The target was a thioesterase family protein from a Rhodocyclaceae bacterium, possibly a single domain of it: MARVSIELPEHFRYSVDLPIYLLQVNNRNHLDNALLLTLVSEARAGFFESLGFSELDVGGVGIVVADAAVQYRSEAHHGETMRVSIAAAEFWDKGCDLVWRMVEAKSDRLVAFGKTGIVFYDYAEKVARPVPQAFLDRFS

The starting binder was a nanobody (VHH): QVQLVESGGGLVQAEGSLRLSCLVSGDVLGIAIVGWYRQAPGKQREFVARITGDDDLKYADSVRGRFTISKDNSKKTLYLQMGSLQPEDTAVYYCRLTLFDEYWGQGTQVTVSS

The two are predicted to dock like this:
């Protein structure tokens, strides 16, 4: 089966409630599949901020998104609130996966889940860097 | 494939108490959203309570202050402690789990006599 594999994290470290804005839905009031990922990006920014970082500065280096995978489970609509939860998993030398789950906040209806592969990146030197120890320390 | 098995239902007098249990077949209570729903005869299934992996709690207004949801991750069990029971609480109670799929138990009958 050529499907994306998502390892079950032990805990989600960050969650945020994000409304669906009118411009994010199509003419049938369904959250656009591509625009769903903008909510995940907003949650990712908040995840780093909750740990005391930003996506441009995690212990002296930034991040780049290397890949993404998503599984869509149900439709979402304008007027609903999405709870997006994020965990870091599958650490390797220069990166990790950010596993995420999106549910509708009132009903806990599963809307989507996925992962975003990130690589730690020195924008000044334009090279990938090892995962910063400051970041790893948040998970020990 | 996560399986959910409810137990602890039965007949109880009004103002009585009952504790429901839901045994979960996997070690997933640290991340799953788990909760209780109920369905009275002729009614739609309605939300009762839920707890997230990080212990965020939510209750329906009709049960707040009377019911307590909890879990024991080591026993893979979700609980619903029901107090001050009224005839209107009579229903089949279902365990629900949301992870990367949604799962439901078979239900357990709770009957509150007046």
């Amino acid at each position: 089966m050529a499907r994306v594999s998502i390892e079950l994290p032990e805990h989600f470290r960050y969650s945020v409630d994000l409304p669906i804005y009118l411009l994010q839905v199509n003419n049938r009031n369904h959250l656009d599949n591509a625009l769903l990922l903008t909510l995940v990006s907003e949650a990712r920014a908040g995840f780093f901020e909750s740990l005391g970082f930003s996506e441009l500065d995690v212990g002296g280096v930034g991040i780049v998104v290397a890949d993404a995978a998503v599984q869509y489970r149900s439709e979402a609509h304008h007027g609903e609130t999405m709870r997006v939860s994020i965990a870091a998993a599958e650490f390797w030398d220069k990166g990790c996966d950010l596993v995420w789950r999106m549910v509708e906040a009132k009903s806990d209806r599963l809307v989507a889940f996925g992962k975003t592969g990130i690589v730690f990146y020195d924008y000044a030197e334009k090279v990938a860097r090892p995962v910063p120890q400051a970041f790893l320390d948040r998970f020990s | 494939q996560v399986q959910l098995v409810e137990s602890g239902g039965g007949l109880v007098q009004a103002e009585g108490s009952l504790r429901l249990s839901c045994l979960v077949s996997g070690d997933v209570l640290g991340i799953a959203i788990v909760g209780w729903y109920r369905q009275a005869p002729g009614k739609q299934r309605e939300f009762v309570a839920r707890i997230t992996g990080d212990d965020d709690l939510k209750y329906a207004d009709s049960v707040r202050g009377r019911f307590t949801i909890s879990k024991d991750n080591s026993k893979k069990t979700l609980y619903l402690q029901m107090g001050s029971l009224q005839p209107e609480d009579t229903a089949v109670y279902y365990c629900r789990l949301t992870l990367f799929d949604e799962y439901w138990g078979q239900g357990t009958q709770v009957t509150v006599s007046s």

The site combined an N-terminal loop of the target (I6 to F12), strand residues including R83, V99, R101, V103 and F113, and a second loop (A105 to L110), with R73 alongside. The binder approached it with all three CDRs. Both chains are numbered sequentially, not by an antibody scheme. All structures were computed, and every statement about binding rests on a prediction of interface quality, not on measurement. Each mutant was made from, and compared with, the best design up to that point, termed the baseline.

The first mutant carried G30->H and D56->Y. G30 in CDR1 grazed target E10 and H11, and D56 in CDR2 formed a salt bridge with target R83. With these changes in place, predicted engagement of the target was far worse than for the baseline. No reliable pose emerged. Tyrosine cannot preserve the salt bridge, and histidine may restrict a backbone that glycine left flexible.

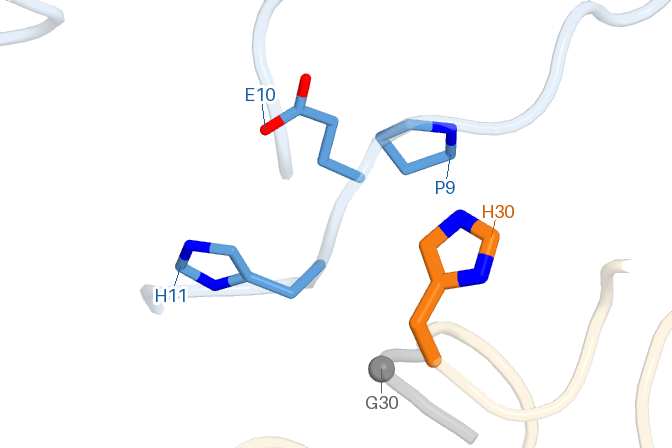
G30->H beside target P9, E10 and H11, with the old side chain in gray, the new one in orange and target residues in blue. The close-ups each come from a single predicted structure, whose polar contacts are dashed; the text goes by what most predictions agree on, which may be fewer bonds.

R96->L and F100->Y were combined in CDR3. R96 hydrogen-bonded to the backbone of target S107 and D108, while F100 packed against target I6, L8 and F113 and bonded through its backbone to target R73. The modelled interface was plausibly much less stable, and the binder could not be placed with confidence. Leucine lacks arginine's hydrogen-bond donors, and tyrosine may have brought an unpartnered hydroxyl into a nonpolar patch.

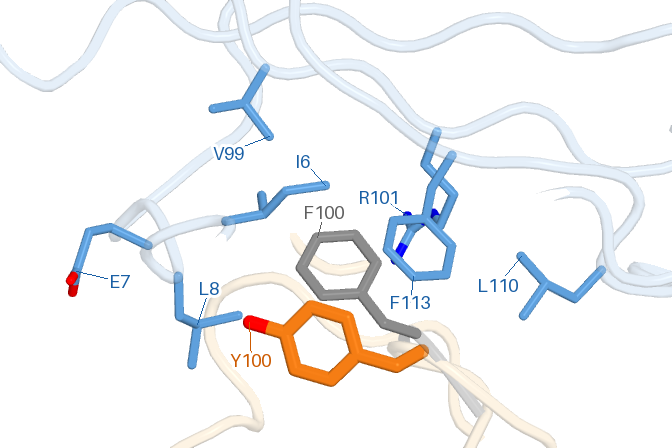
F100->Y, overlaid on the earlier pose, among target I6, L8, R101 and F113.

Another mutant paired I31->V with T98->Y. I31 rested on target L8, P9 and F12, with a backbone hydrogen bond to target R101, and T98 lay against target L110. According to the structural model, the pair greatly decreased binding. The pose was uncertain, but tyrosine was the more drastic change and may not have fitted beside L110.

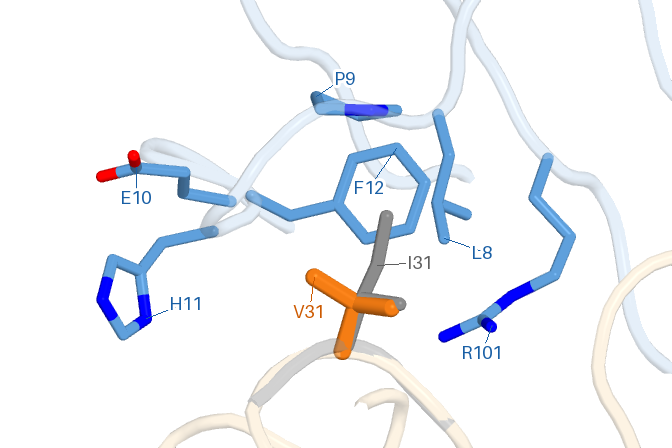
I31->V, overlaid on the earlier pose, near target L8, P9 and F12.

A32->D and L99->M altered a residue at the fringe of target R101 and one packed on target L8, respectively. Given these changes, the mutant was expected to fall far short of the baseline in binding. No dependable complex was obtained. A nearby arginine did not ensure that aspartate would help, and flexible methionine may have fitted L8 less well than leucine.

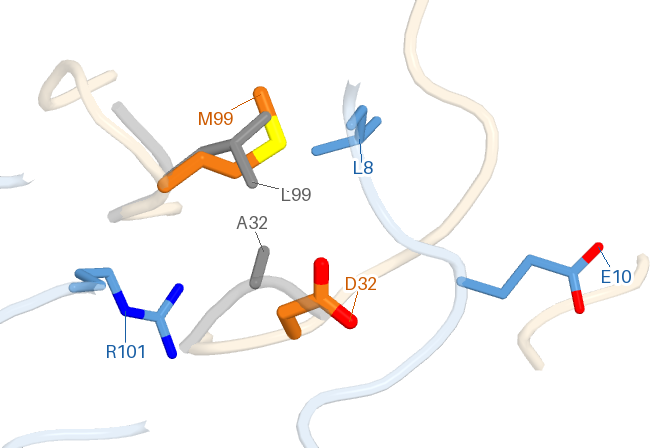
L99->M and A32->D, overlaid on the earlier pose, with target L8, E10 and R101.

I31->V was also combined with F100->W, so that both residues flanking target L8 changed, I31 on the P9 side and F100 on the I6 and F113 side. Set against the baseline, this mutant was a stronger predicted binder, and it became the new baseline. V31 kept the earlier contacts and added target E10 and H11. Binder W100 retained phenylalanine's contacts, reached target P9, F12, V99 and R101, and hydrogen-bonded to the backbone of target I6. The indole probably filled the hydrophobic patch more fully while offering an NH donor, although neither change was tested alone. Binder R96 lost its bond to target D108, and binder E102 its packing on target L110.

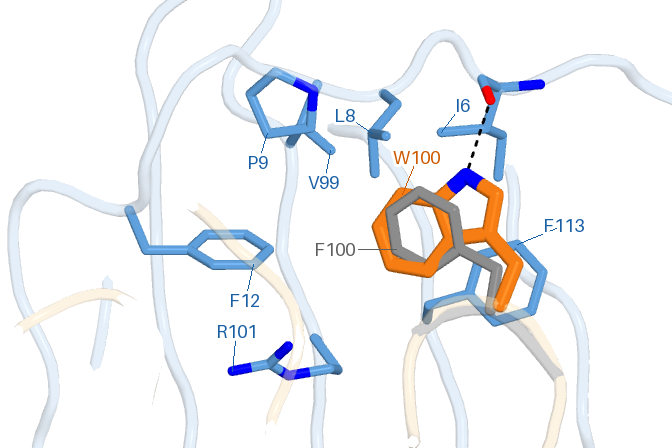
F100->W among target I6, L8, P9, F12, V99, R101 and F113.

I33->W and D56->G were introduced together. I33 packed on target R101, V103 and D108, whereas D56 by now only brushed target R83. With both in place, the target was predicted to be engaged far less well than by the baseline. The model settled on no clear pose. Tryptophan may have been too bulky for isoleucine's space, and glycine may have loosened CDR2.

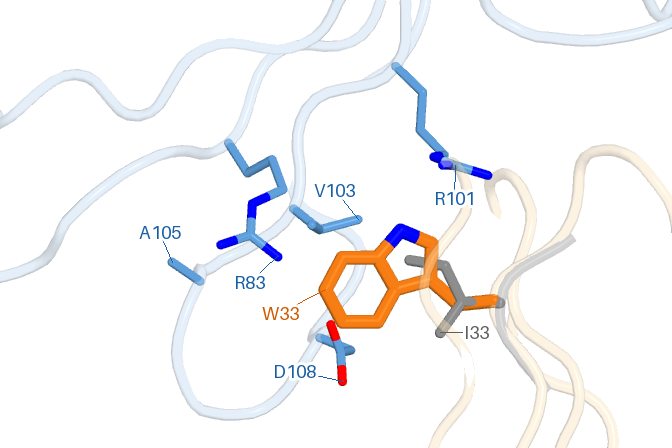
I33->W, overlaid on the earlier pose, near target R101, V103 and D108.

G30->P and V31->L changed adjacent CDR1 residues, G30 lying at the edge of target E10 and H11 and V31 covering target L8 to F12. The predicted interface was plausibly far less stable. P30 remained peripheral, and L31 no longer packed on E10. In CDR3, L99 lost target L8, and W100 lost both target F12 and its bond to target I6. A stiffer, reshaped CDR1 may therefore have disturbed the neighbouring loop.

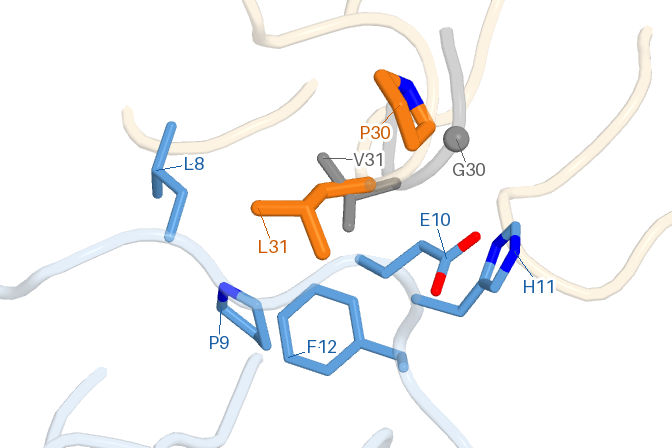
V31->L and G30->P against the target segment from L8 to F12.

V31->E and W100->D placed acids at the binder residues that packed around target L8 and F12. According to the model, they sharply decreased binding, leaving no trustworthy pose. Although target R101 was close, this surface was largely nonpolar, and burying carboxylates there would probably be costly.

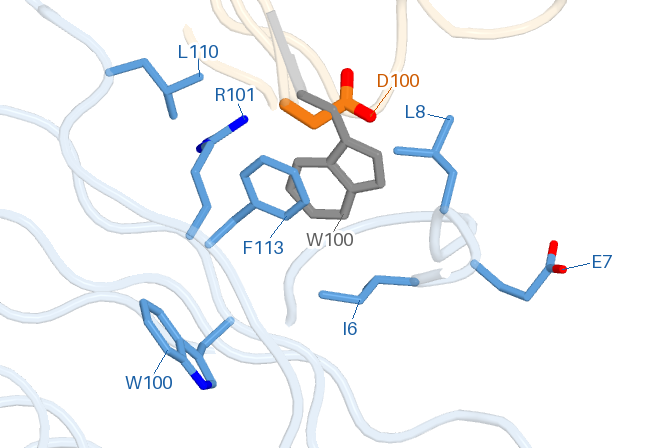
W100->D, overlaid on the earlier pose, among target I6, L8, R101 and F113.

G30->I and V31->T again addressed the light contact with target E10 and H11 and the packing along target L8 to F12. This mutant was expected to bind far less well than the baseline. I30 gained no packing. T31 hydrogen-bonded to the E10 backbone and kept L8, F12 and the backbone bond to target R101, but stopped packing on P9, E10 and H11. Threonine resembles valine in shape, so the new bond may have been a poor exchange for nonpolar contact, though the loss of glycine could also have been responsible.

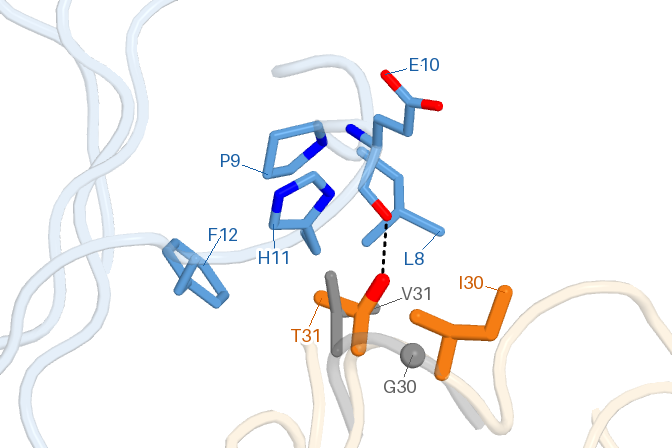
V31->T and G30->I beside target L8, P9, E10, H11 and F12.

D101->Y and E102->Q removed neighbouring acids from CDR3. D101 lay just within reach of target L110, and E102 hydrogen-bonded to that residue's backbone. Relative to the baseline, the mutant was a much weaker predicted binder, without a credible pose. These sparse contacts did not explain the result, although negative charge might be useful near target R73 and R109.

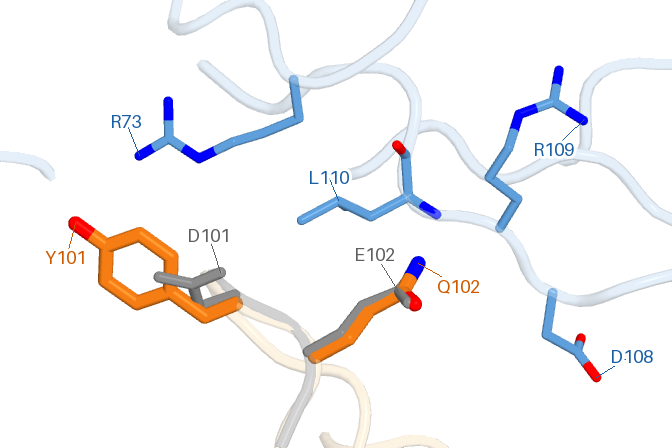
D101->Y and E102->Q, overlaid on the earlier pose, with target R73, R109 and L110.

V31->F and I33->Y put aromatic rings at the CDR1 residues contacting target L8 to F12 and target R101, V103 and D108, respectively. With them in place, predicted engagement was far poorer than for the baseline. No pose could be assigned confidently. Both positions were already well packed, so crowding was a likely cause.

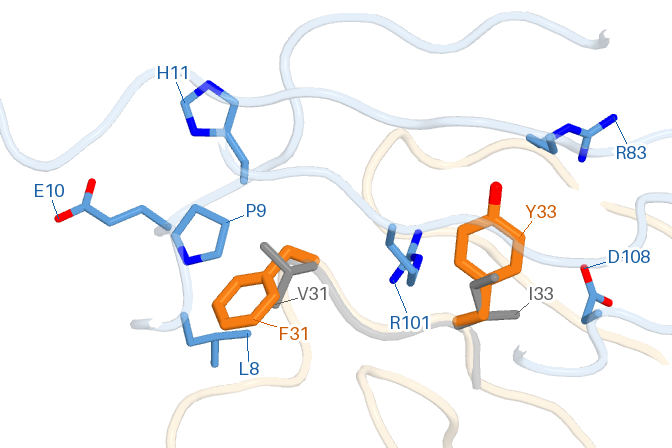
V31->F and I33->Y, overlaid on the earlier pose, near target L8, P9, R101 and D108.

T98->V and D101->E both concerned target L110, on which T98 packed and which D101 only skimmed. The modelled interface was plausibly more stable, and this mutant was carried forward as the baseline. V98 still packed on L110, and E101 lightly touched target R73 as well as L110, while binder E102 lost its hydrogen bond. Replacing a hydroxyl with a methyl probably suited the leucine, and the longer acid may have brought its charge nearer R73. The two contributions could not be separated.

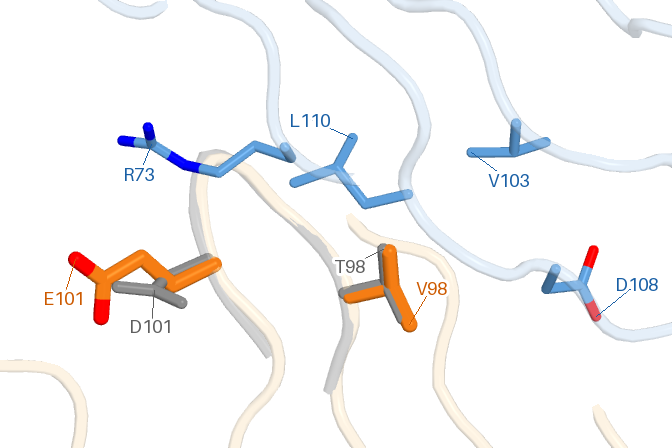
T98->V and D101->E with target R73, V103, D108 and L110.

V31->I restored the starting residue against target L8 to F12, and the accompanying L99->H replaced another partner of L8. The structural model indicated a large decrease in binding and gave no secure pose. Since isoleucine had been compatible with the starting complex, the polar histidine was the likelier cause.

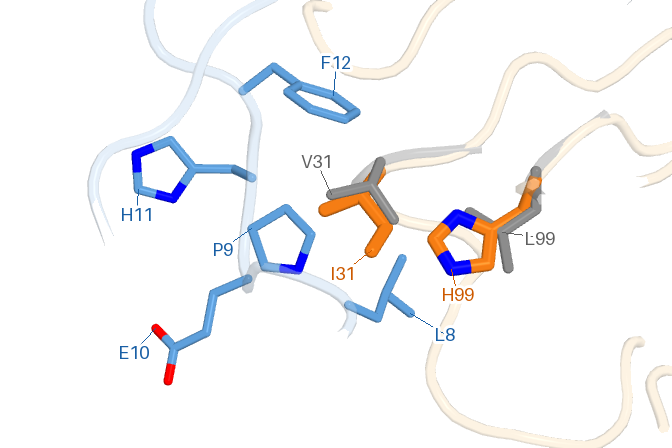
V31->I and L99->H, overlaid on the earlier pose, along target L8 to F12.

L99->H was also paired with W100->F. L99 touched target L8, and binder W100 packed on target L8, F12, V99, R101 and F113 while bonding to the I6 backbone. The mutant was expected to fall well below the baseline in binding, and its placement was unresolved. Phenylalanine lacks the indole NH but had supported a pose at the outset, so histidine beside L8 was again suspect.

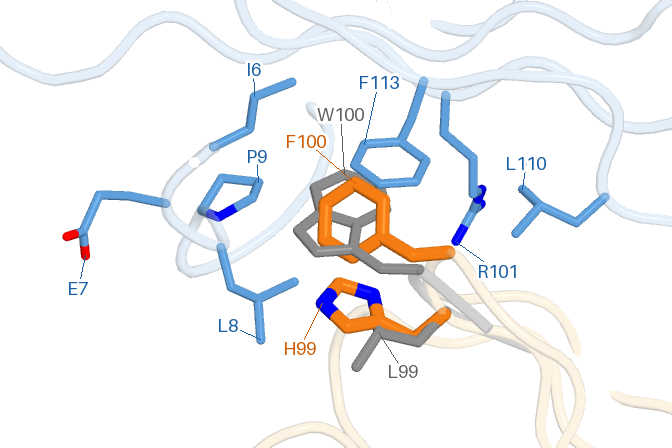
W100->F and L99->H, overlaid on the earlier pose, among target I6, L8, R101 and F113.

V28->I and A32->F enlarged CDR1 residues that made only glancing contact with target L8 and R101, respectively. Compared with the baseline, this was a far weaker predicted binder with no reliable pose. Such slight contacts offered little explanation, although phenylalanine may have distorted the loop between V31 and I33.

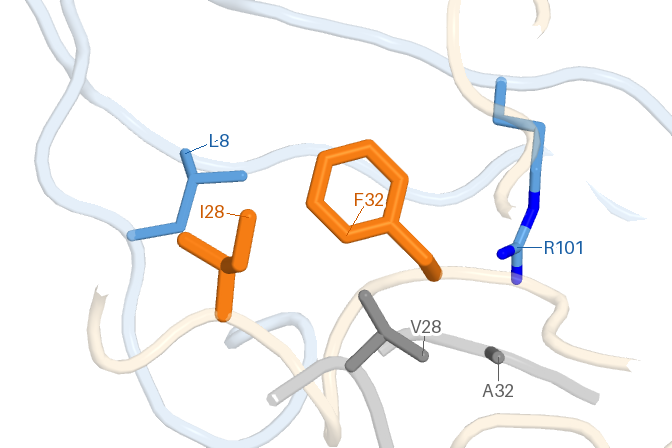
A32->F and V28->I with target L8 and R101.

A32->G was combined with R96->N. A32 lay at the margin of target R101, and R96 hydrogen-bonded to the backbone of target S107. With these changes, the target was engaged much less well in the prediction, and no convincing complex formed. Asparagine was probably too short to reach S107, and glycine may have made CDR1 less ordered.

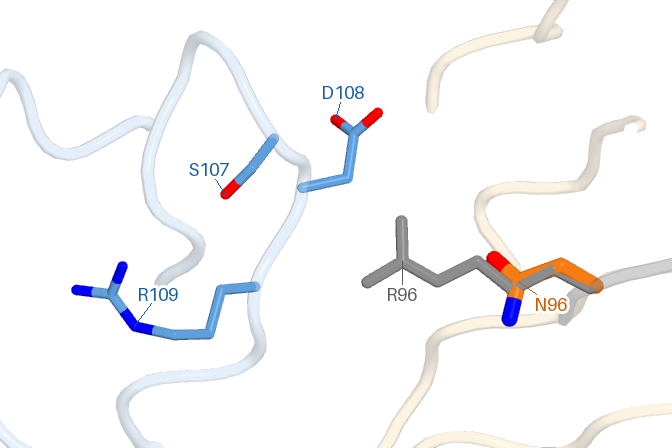
R96->N, overlaid on the earlier pose, beside target S107, D108 and R109.

V31->A and V98->F replaced the valines packed on target L8 to F12 and on target L110. The computed interface was plausibly much less stable, and the pose was indeterminate. Alanine may have left a gap, while phenylalanine, like tyrosine earlier, may have overfilled position 98.

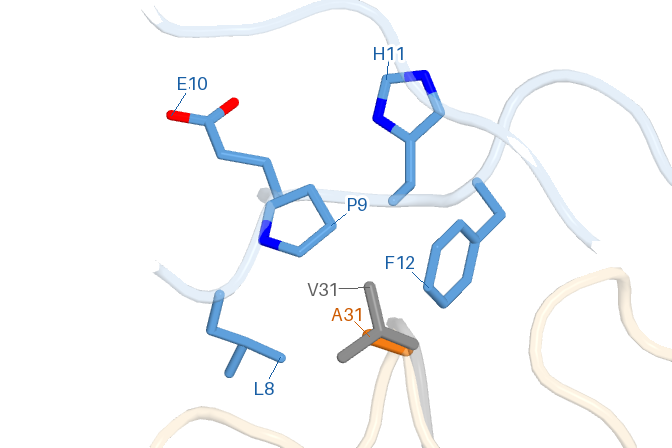
V31->A, overlaid on the earlier pose, facing target L8, P9, E10, H11 and F12.

W100->L and E101->D shortened the binder residue in the patch around target L8, F12 and F113 and the acid lightly touching target R73 and L110. According to the model, binding decreased greatly. L100 kept L8, F113 and the backbone bond to R73, but lost target F12, V99 and R101 and the bond to I6. D101 no longer reached R73, and binder V31 slipped from target E10. Because aspartate had been present in earlier baselines, the missing indole was probably the larger loss.

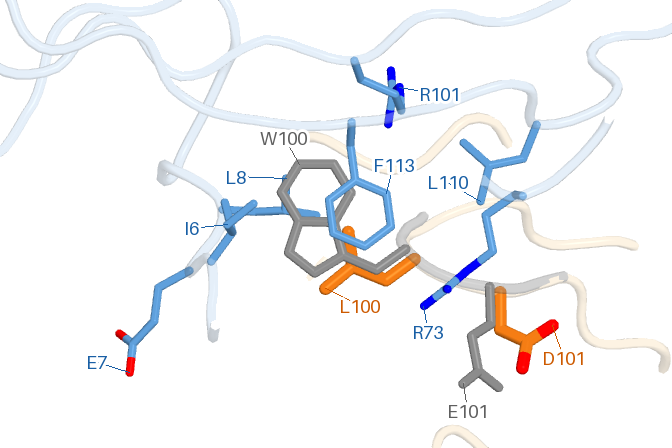
W100->L and E101->D among target I6, L8, R73, R101 and F113.

The best design overall carried I31->V, T98->V, F100->W and D101->E: QVQLVESGGGLVQAEGSLRLSCLVSGDVLGVAIVGWYRQAPGKQREFVARITGDDDLKYADSVRGRFTISKDNSKKTLYLQMGSLQPEDTAVYYCRLVLWEEYWGQGTQVTVSS

It was predicted to bind far better than the starting nanobody, with moderate confidence in the modelled interface.

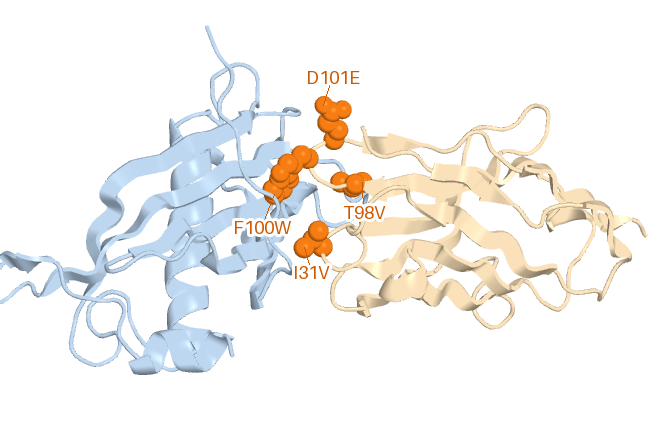
The final complex, with the target in pale blue, the binder in pale orange and side chains that differ from the start as orange spheres.

Although changes were always tested in pairs, the predictions favored a consistent arrangement. Tryptophan at binder position 100 covered target L8, F12, V99, R101 and F113 and bonded to the I6 backbone. Around it, aliphatic residues of modest size were preferred: valine at 31 along the N-terminal loop, isoleucine at 33 on target V103, valine at 98 on target L110 and leucine at 99 on target L8. At the polar rim, binder R96 and K58 bonded to the backbone of target S107 and K106, and binder R50 paired with target D108 despite lying near the like-charged R83. Glutamate at binder position 101 was favored together with valine at 98. The predictions disfavored mutants with aromatic rings at 31, 33 or 98, acids at 31 or 100, a smaller residue at 100, histidine at 99, or replacements of R96, G30 or A32, even though the last two made little direct contact.